The binder, an antibody Fv, covers a surface of a YcfA family protein from Bacteria candidate phyla that spans a helix, neighboring strands and their connecting loops. Nonpolar side chains lie there among several basic ones. All structures and binding effects described here are computed rather than measured.

Target sequence: MKLPPSAKNITARRLISALKRDGFHLTTGRRGVLLFRHPDGRKVEVHFHHSGQTFPPKTLKAMIEDAAWTIEDLKRLKLIP

Starting design: VH: QVQLVQSGAEVKKPGSSVKVSCKASGGTLRKSVISWVRQAPGQGLEWMGWIVQELGLDNYAQKFQGRVIITADESSNTAYMELNSLKSEDTAVYYCAKQDNALPVSYDDDDDEEIIIWGQGTMVTVSS VL: DIVLTQTPLSLPVSLGDQASISCRSSQSLLESDGNSYLHWYLQKPGQSPKLLIYKASNRASGVPDRFSGSGSGTDFTLKISRVEAEDLGVYFCSQESANLRLTFGAGTKLELK

A model of the two together, with the target as the first chain:
């Protein structure tokens, strides 16, 4: 999937909020790493230093793919306009 | 030096709700794990849940899921615990605790000291 | 959930005695960073708990040298080399593991004979 330019502004805080809205639950945590799981078997690792950080493009794309989100999902979850 | 000051004791009827406040001074709650723990008379400590406001995260003990709501207000530097549908077995002292450098908010850095500060406790008595 | 079993539940002492309190975890508390996330607290009558030892063996700021913690994984010990009157109260172990669900031991009451 090719991400729109607006996706570069997705912060750790916004990503975590979107995961919760899409039914993911935090299951494990360690220093700077959170693991979110969905009842349907999807899982996403979020690596961060602080809530306001953004992500390198490859890292962001991998998390979106692990979440199985389409561009329409990104809009629905308020991650992009 | 960080201090946590909790709201005063409360007497409640069964079926009602209680909201206990926990105000921090000398430091911010935003970047900390704020836990709520209760202790029934003569009993041990029971974790209820925590909040990390900076990350928009909370976690609740299974026993309290659906009955407890933990929130924080950044502008007043105050955390809250609301417990609904009170029963007599909910009679306890309720503590807030602020923990820095704890999972999940700690990052891989030098082994920083754990700083864990407890509030003074709030007695909640549930009786008819 | 991870169960912490403290022994003994009551520990009568004379002032000046050495005291030893055990905490056993139902699962390993050792994390990949080499730390065991097991903490010790003292709760004096009418007071909130106060942190004594974090991550099994590290004394919190202001805690006297007579307190020491040891152990890793599942078996942990708190020792007081010479009990003073201010040390009387209930000692709790607690765990903070990667599952993000906290639990506490039942407590050990340190009291005078």

Binder residues carry the prefix H: (heavy chain) or L: (light chain), target residues carry none, and numbering is sequential along each chain. In the starting design, CDR-H2 reaches the helix at Arg13, Ile16 and Lys20, along with Leu26, Phe36, Phe48 and Ser51. CDR-H3 meets Arg31, Leu34 and His49, while CDR-L3 lies against Leu26, Thr28 and Gly29. This design is the first lead, and each trial modifies the current lead.

## Trial 1: CDR-H3 and CDR-L3

The H:Pro104Val + H:Ile116Val + L:Ser97Thr change is predicted to help binding. H:Pro104 rests against Leu34, whereas the valine only grazes Arg31 and Gly32. L:Thr97 comes into light contact with Arg30, and H:116 stays off the target. Nearby, H:Ala102 gains a main-chain hydrogen bond with Arg31 and H:Leu103 settles against Gly29, while H:Leu57 reaches Lys20.

Removing the proline may let CDR-H3 follow the target's loop more closely, although no substitution is tested alone. All three are carried forward in the new lead.

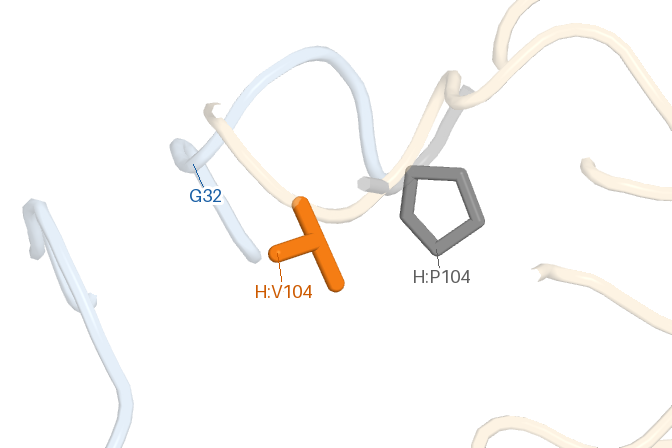
H:Pro104Val near Gly32, with the old binder laid onto the new pose; the old side chain is gray, the new one orange and target residues blue. These views use one predicted model apiece and draw its polar contacts as dashes; the discussion ignores those that don't recur across predictions.

## Trial 2: CDR-H3

For H:Gln99Ser, the predicted effect on binding is unfavorable. Neither side chain makes lasting contact with the target, but the surroundings rearrange. The main-chain bond to Arg31 passes from H:Ala102 to H:Leu103, and H:Leu57 moves from Lys20 to Leu26, which H:Trp50 releases. The glutamine may support the loop from its base, and it is retained.

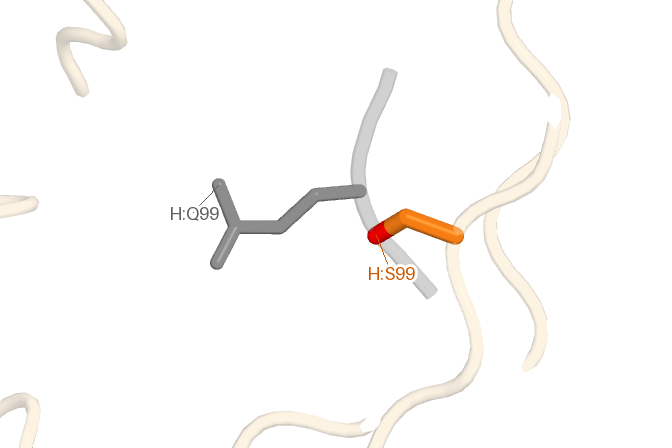
H:Gln99Ser, with no target residue close enough to be drawn.

## Trial 3: CDR-H3

The binder bearing H:Leu103Pro + H:Tyr107Lys is predicted to hold the target far less well than the current lead. There, H:Leu103 lies against Gly29 and Leu34 and shares a main-chain hydrogen bond with Gly32, while H:Tyr107 has no persistent contact. The variant cannot be placed reliably, so its contacts are unknown. Proline lacks an amide hydrogen and restricts the backbone, and lysine adds positive charge near a basic surface. Either could contribute, and neither is kept.

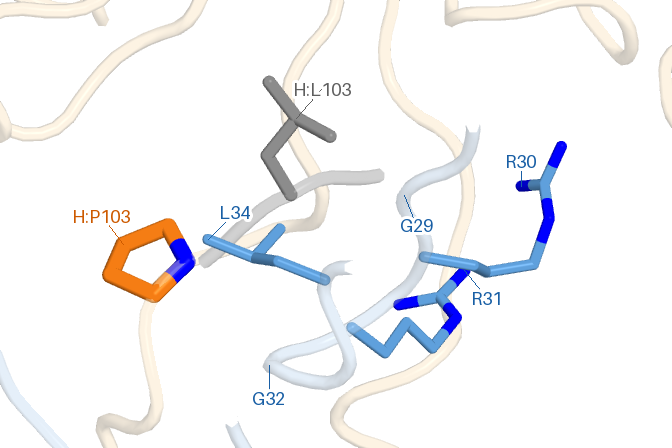
H:Leu103Pro laid onto the earlier design's pose, beside Gly29, Arg30, Arg31, Gly32 and Leu34.

## Trial 4: CDR-H3

Built from the current lead, the H:Tyr107His variant is predicted to be the weaker binder. Neither ring engages the target consistently, and the only other difference is a new contact between H:Val105 and His49. The contacts do not explain the loss, and the lead is unchanged.

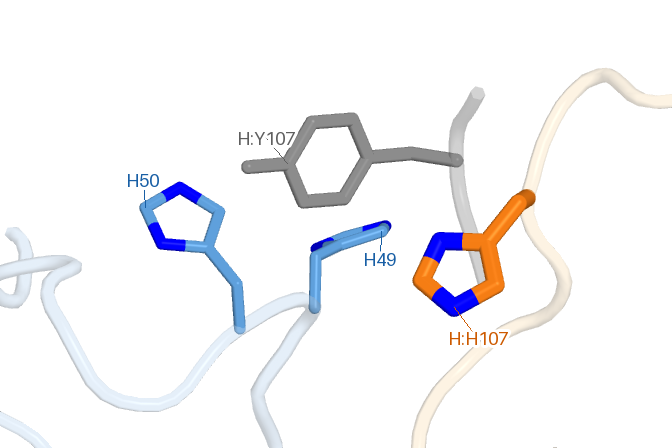
H:Tyr107His near His49 and His50.

## Trial 5: CDR-H3

Should H:Leu103Thr + H:Tyr107Gly be adopted, the target is expected to be held far more weakly. No dependable binding arrangement emerges. Threonine is shorter and more polar than the leucine that covers Gly29 and Leu34, and glycine makes the loop more flexible. Together with trial 3, this suggests that H:Leu103 matters, but both trials also alter H:107. The pair is discarded.

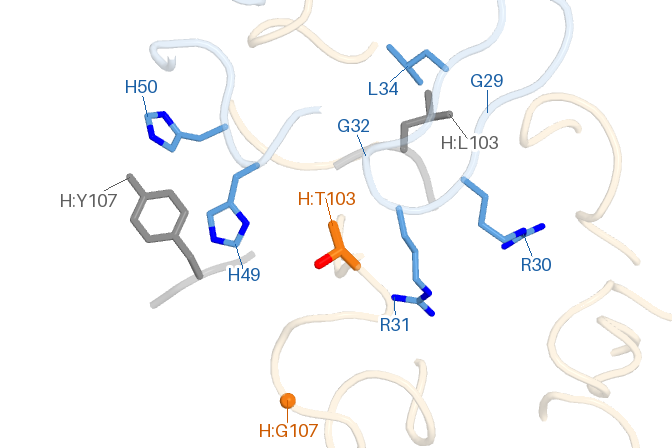
H:Leu103Thr + H:Tyr107Gly laid onto the earlier design's pose, with Gly29 to Gly32, Leu34, His49 and His50.

## Trial 6: CDR-H2 and CDR-L1

H:Gly56Arg + H:Leu57Met + L:Tyr37Phe appears, in the prediction, to impair binding severely. In the current lead, the backbone of H:Gly56 hydrogen-bonds to Lys20, H:Leu57 sits against Ile16, Lys20 and Phe36, and L:Tyr37 leans on Arg30. The variant's position on the target is unresolved.

Arginine would bring bulk and like charge next to Lys20, a plausible source of the loss. The more flexible methionine and the missing tyrosine hydroxyl may also contribute. None is carried forward.

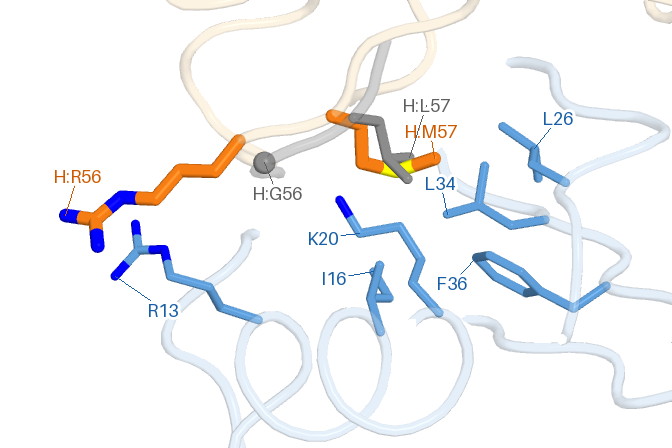
H:Gly56Arg + H:Leu57Met amid Arg13, Ile16, Lys20, Leu26, Leu34 and Phe36.

## Trial 7: CDR-H2 and CDR-L3

The H:Glu54Phe + L:Leu100Gln change seems to hurt predicted binding. H:Glu54 hydrogen-bonds to both the side chain and the backbone of Ser51. Phenylalanine still touches that serine and keeps the backbone bond to Arg13, but its ring cannot replace the carboxylate's bonds. At L:100, glutamine gives up the leucine's contacts with Leu26, Thr28 and Gly29.

The contacts gained by H:Leu57, H:Ala102 and H:Leu103 in trial 1 also disappear. Both sites lose interactions, so neither can be singled out, and the lead stands.

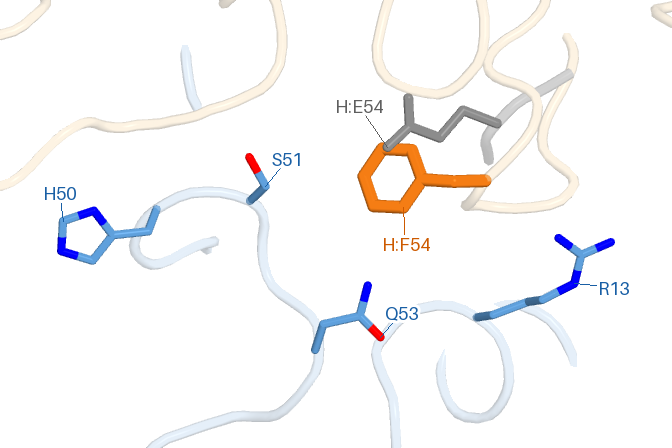
H:Glu54Phe near the target's Arg13, His50, Ser51 and Gln53.

## Trial 8: CDR-H3

For H:Val105Pro, the computed effect on binding is favorable. Valine contacts only Arg31, whereas proline nestles among Arg31, Gly32, Phe48 and His49, and H:Tyr107 gains a hydrogen bond to His49. The compact ring probably fits between these two parts of the target while steadying CDR-H3.

The gain comes despite the loss of the H:Leu57 contact with Lys20, the H:Glu54 bond to the Ser51 backbone and the L:Glu96 backbone bond to Arg30. This variant becomes the current lead.

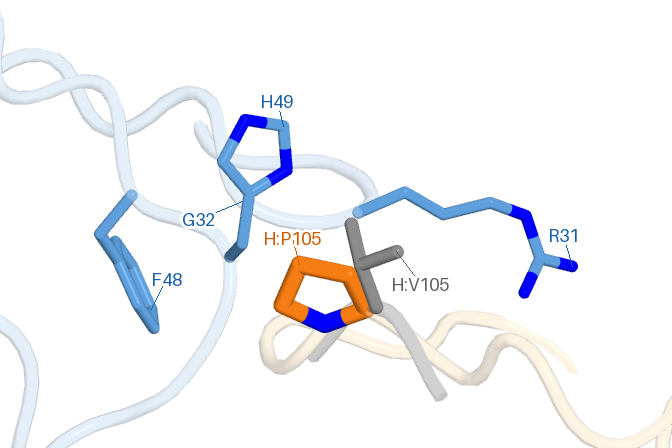
H:Val105Pro among Arg31, Gly32, Phe48 and His49.

## Trial 9: CDR-H2 and CDR-H3

With H:Leu55Phe + H:Asp58Val + H:Asn101Ser, the binder is predicted to attach far less well than the current lead. Beforehand, H:Leu55 rests on Phe48, H:Asp58 brushes Lys20, and H:Asn101 lies at the edge of Gly29 and Arg30. Afterwards, no credible complex is obtained. Phenylalanine may crowd the space beside Phe48, valine removes a negative charge near Lys20, and serine shortens a polar side chain. These effects cannot be separated, and all three substitutions are dropped.

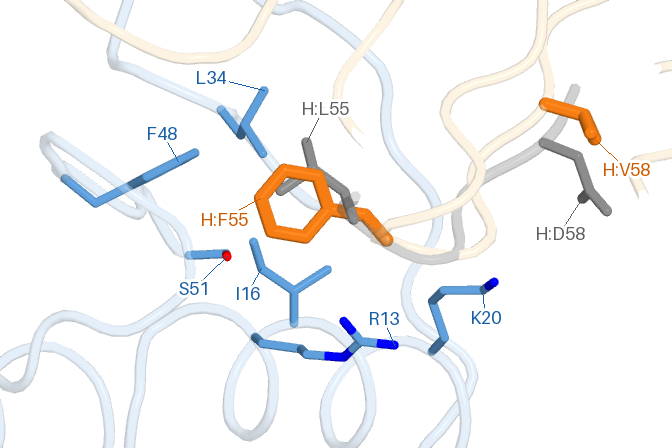
H:Leu55Phe + H:Asp58Val with Arg13, Ile16, Lys20, Leu34, Phe48 and Ser51.

## Trial 10: CDR-H2, CDR-H3 and CDR-L3

The H:Glu54Trp + H:Pro105Ser + L:Leu100Ser variant is modelled as a much weaker binder than the current lead. Tryptophan leans on Phe48 and abandons the bonds to Arg13 and Ser51. H:Ser105 keeps only a slight contact with Arg31, and L:100 is disengaged both before and after.

The binder shifts on the target. H:Asn101, L:Glu31 and L:Tyr37 now meet Arg31, but H:Ala102 loses its bond to that residue, H:Leu103 leaves Gly29 and H:Tyr107 loses its bond to His49. Disturbing two anchoring sites at once probably accounts for the movement. The lead is retained.

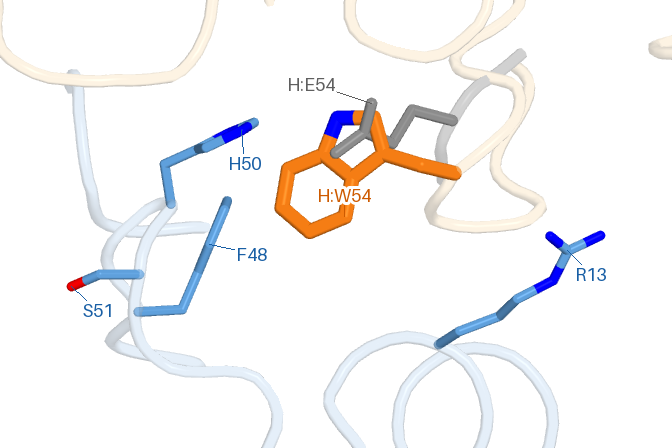
H:Glu54Trp near Arg13, Phe48, His50 and Ser51.

## Trial 11: CDR-H2

Should H:Glu54Asp be adopted, the target is expected to be held about as tightly as before. Aspartate preserves the hydrogen bonds to Arg13 and Ser51, though it no longer lies snugly against the serine. Elsewhere, H:Asp112 forms a salt bridge with Arg31 and L:Glu96 regains its bond to Arg30. Against this, H:Arg30 approaches the like-charged Arg13, and the H:Tyr107 bond to His49 is lost.

The carboxylate thus seems to matter more than the length of its side chain. With no clear gain, glutamate stays.

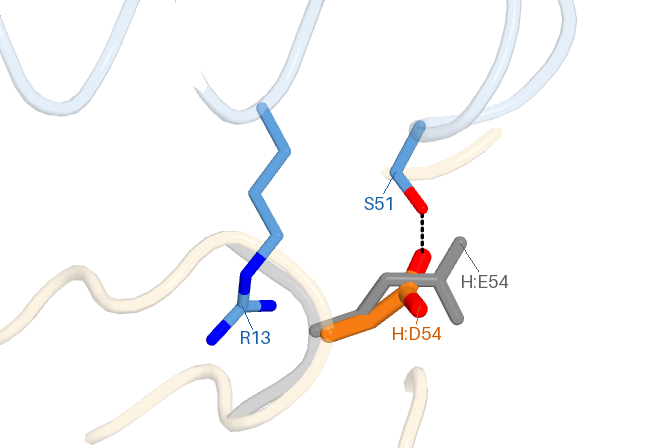
H:Glu54Asp beside Arg13 and Ser51.

## Trial 12: CDR-H3 and CDR-L3

H:Pro105Leu + H:Glu114Tyr + L:Leu100Ile appears to impair modelled binding. Leucine at H:105 only skims Phe48, losing the proline's broader fit. Tyrosine at H:114 forfeits the glutamate's salt bridge with Arg31 and leaves the target. The main-chain pairing changes too: H:Leu103 takes over the Arg31 bond from H:Ala102 and releases Gly29 and Gly32.

New contacts, from L:Ile100 to Leu26 and Gly29 and from H:Leu55 to Ile16 and Ser51, apparently do not compensate. The combination is not kept.

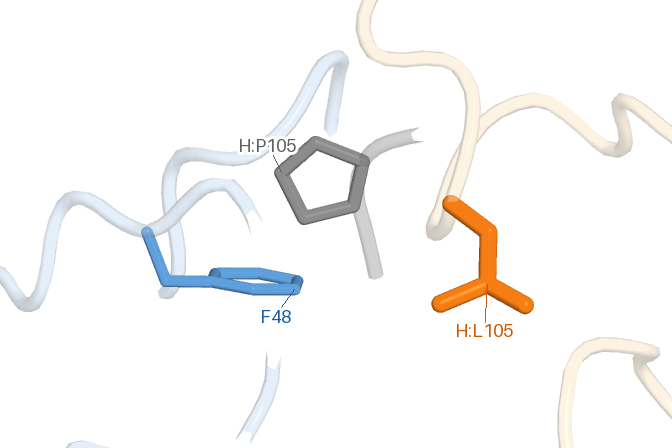
H:Pro105Leu near Phe48, with the old binder laid onto the new pose.

## Trial 13: CDR-H2

The H:Leu55Ser change is predicted to hurt binding greatly. Leucine lies against Phe48, while the serine variant yields no trustworthy placement. Because this substitution stands alone, it shows how strongly the modelled complex depends on H:55. A small hydroxyl side chain probably leaves the nonpolar surface around Phe48 uncovered. Leucine remains.

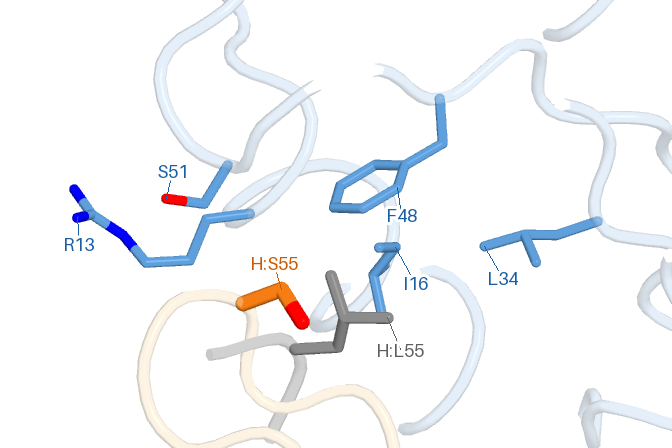
H:Leu55Ser with Arg13, Ile16, Leu34, Phe48 and Ser51.

## Trial 14: CDR-H2

For H:Gln53Asn + H:Glu54Asp + H:Leu55Val, the predicted effect is unfavorable. H:Asn53 loses the glutamine's marginal contact with Arg13, whereas H:Asp54 keeps its hydrogen bonds and adds a salt bridge to that arginine. H:Val55 touches Ile16 instead of Phe48. As in trial 11, H:Arg30 nears Arg13, L:Glu96 bonds to Arg30 and H:Tyr107 loses its bond to His49.

Since H:Glu54Asp alone is about neutral, the loss more likely arises from its neighbors, perhaps because valine is too short to reach Phe48. The lead is unchanged.

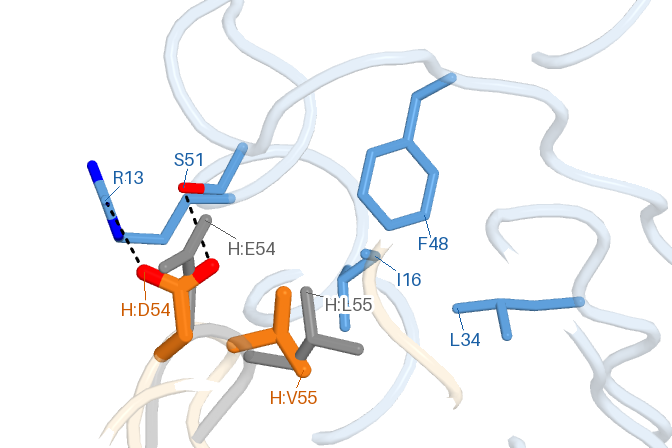
H:Glu54Asp + H:Leu55Val near Arg13, Ile16, Leu34, Phe48 and Ser51.

## Trial 15: CDR-H3

The binder bearing H:Glu114Asp is computed to grip the target less well than the current lead. Glutamate lies along Arg31 and forms a salt bridge with it, while aspartate makes no sustained contact. H:Leu55 gains Ile16, but the H:Tyr107 bond to His49 disappears. Unlike at H:54, keeping the charge is not enough, presumably because the shorter acid falls short of its partner. Glutamate is kept.

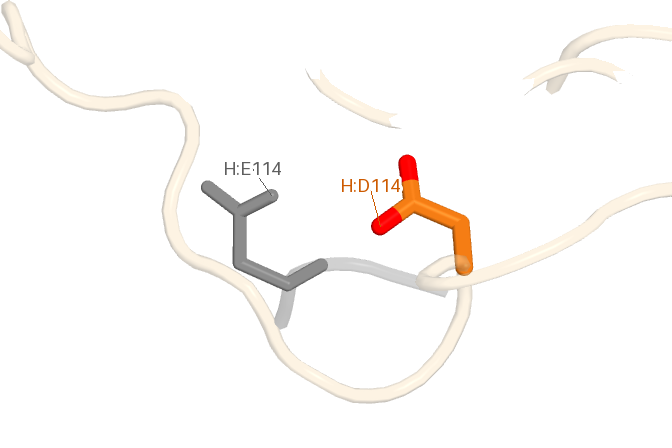
H:Glu114Asp, with the old binder laid onto the new pose and no target residue close enough to be drawn.

## Trial 16: CDR-L3

Relative to the current lead, the L:Leu100Phe variant is expected to be the weaker binder. The leucine has no stable contact in this lead, and phenylalanine adds one with Gly29, while H:Tyr107 loses its distant bond to His49. The larger ring may nudge the binder out of its fit, but the contacts offer no clear explanation. Leucine stays.

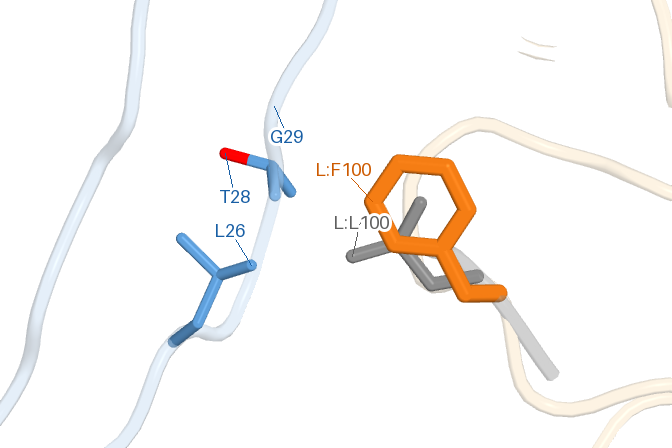
L:Leu100Phe beside Leu26, Thr28 and Gly29.

## Trial 17: CDR-H3

Should H:Ala102Ser + H:Tyr107Asp be adopted, the target is predicted to be held more tightly. Serine preserves the main-chain bond from H:102 to Arg31, while aspartate gives up the tyrosine's contact and hydrogen bond with His49. H:Asn101 now lies against Arg30 and L:Glu96 regains its backbone bond to that residue, although L:Lys55 comes close to the like-charged Arg31.

Closer engagement of Arg30, or extra negative charge facing a basic surface, may explain the gain, but neither substitution is tested alone. Both are carried forward.

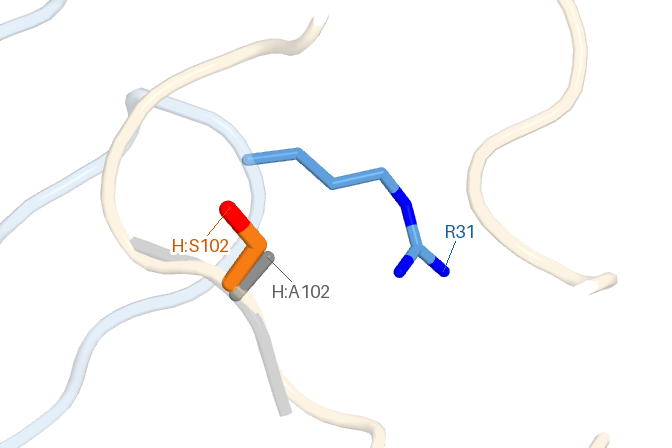
H:Ala102Ser beside Arg31.

## The resulting design

The trial 17 variant is the best design overall. It is predicted to bind far better than the starting design, with moderate confidence in the modelled interface. It carries H:Ala102Ser + H:Pro104Val + H:Val105Pro + H:Tyr107Asp + H:Ile116Val + L:Ser97Thr.

Final design: VH: QVQLVQSGAEVKKPGSSVKVSCKASGGTLRKSVISWVRQAPGQGLEWMGWIVQELGLDNYAQKFQGRVIITADESSNTAYMELNSLKSEDTAVYYCAKQDNSLVPSDDDDDDEEIVIWGQGTMVTVSS VL: DIVLTQTPLSLPVSLGDQASISCRSSQSLLESDGNSYLHWYLQKPGQSPKLLIYKASNRASGVPDRFSGSGSGTDFTLKISRVEAEDLGVYFCSQETANLRLTFGAGTKLELK

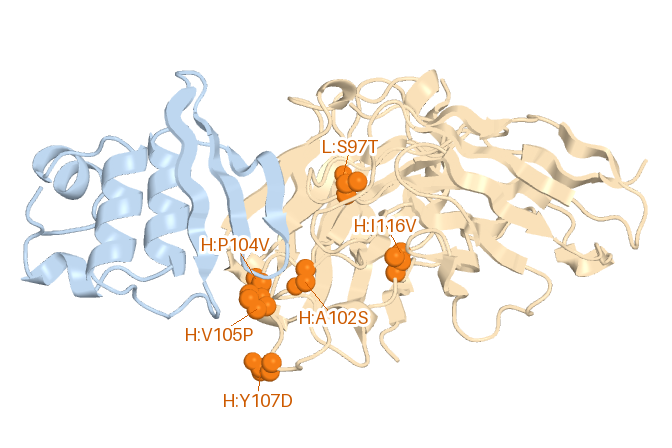
The whole final complex, with the target pale blue, the binder pale orange and side chains that differ from the start as orange spheres.

## What the target favors

In CDR-H2, the predictions favor medium-sized aliphatic side chains on the nonpolar patch: H:Leu55 against Phe48, and H:Leu57 against Ile16 and Phe36. Beside them, they favor glycine at H:56 next to Lys20, and either acid at H:54, where the side chain bonds to Ser51 and the backbone to Arg13. H:Trp50 and L:Leu100 cover Leu26.

Along Gly29 to Gly32, the predictions favor main-chain pairing through H:Ser102, H:Leu103 and L:Ala98, with H:Leu103 also covering Leu34 and a compact proline at H:105 reaching Phe48 and His49. Polar and acidic partners suit the arginines: H:Asn101, L:Tyr37 and a salt bridge from L:Glu31 at Arg30, and H:Asp111 at Arg31. Glutamate is preferred to aspartate at H:114, although its salt bridge is not evident in the final model.

Single substitutions argue against serine at H:55 or H:99, histidine at H:107 and phenylalanine at L:100. With less certainty, since they occur only in combinations, the predictions also disfavor aromatic rings at H:54 or H:55, replacement of H:Leu103 or H:Pro105, and added positive charge facing this already basic surface.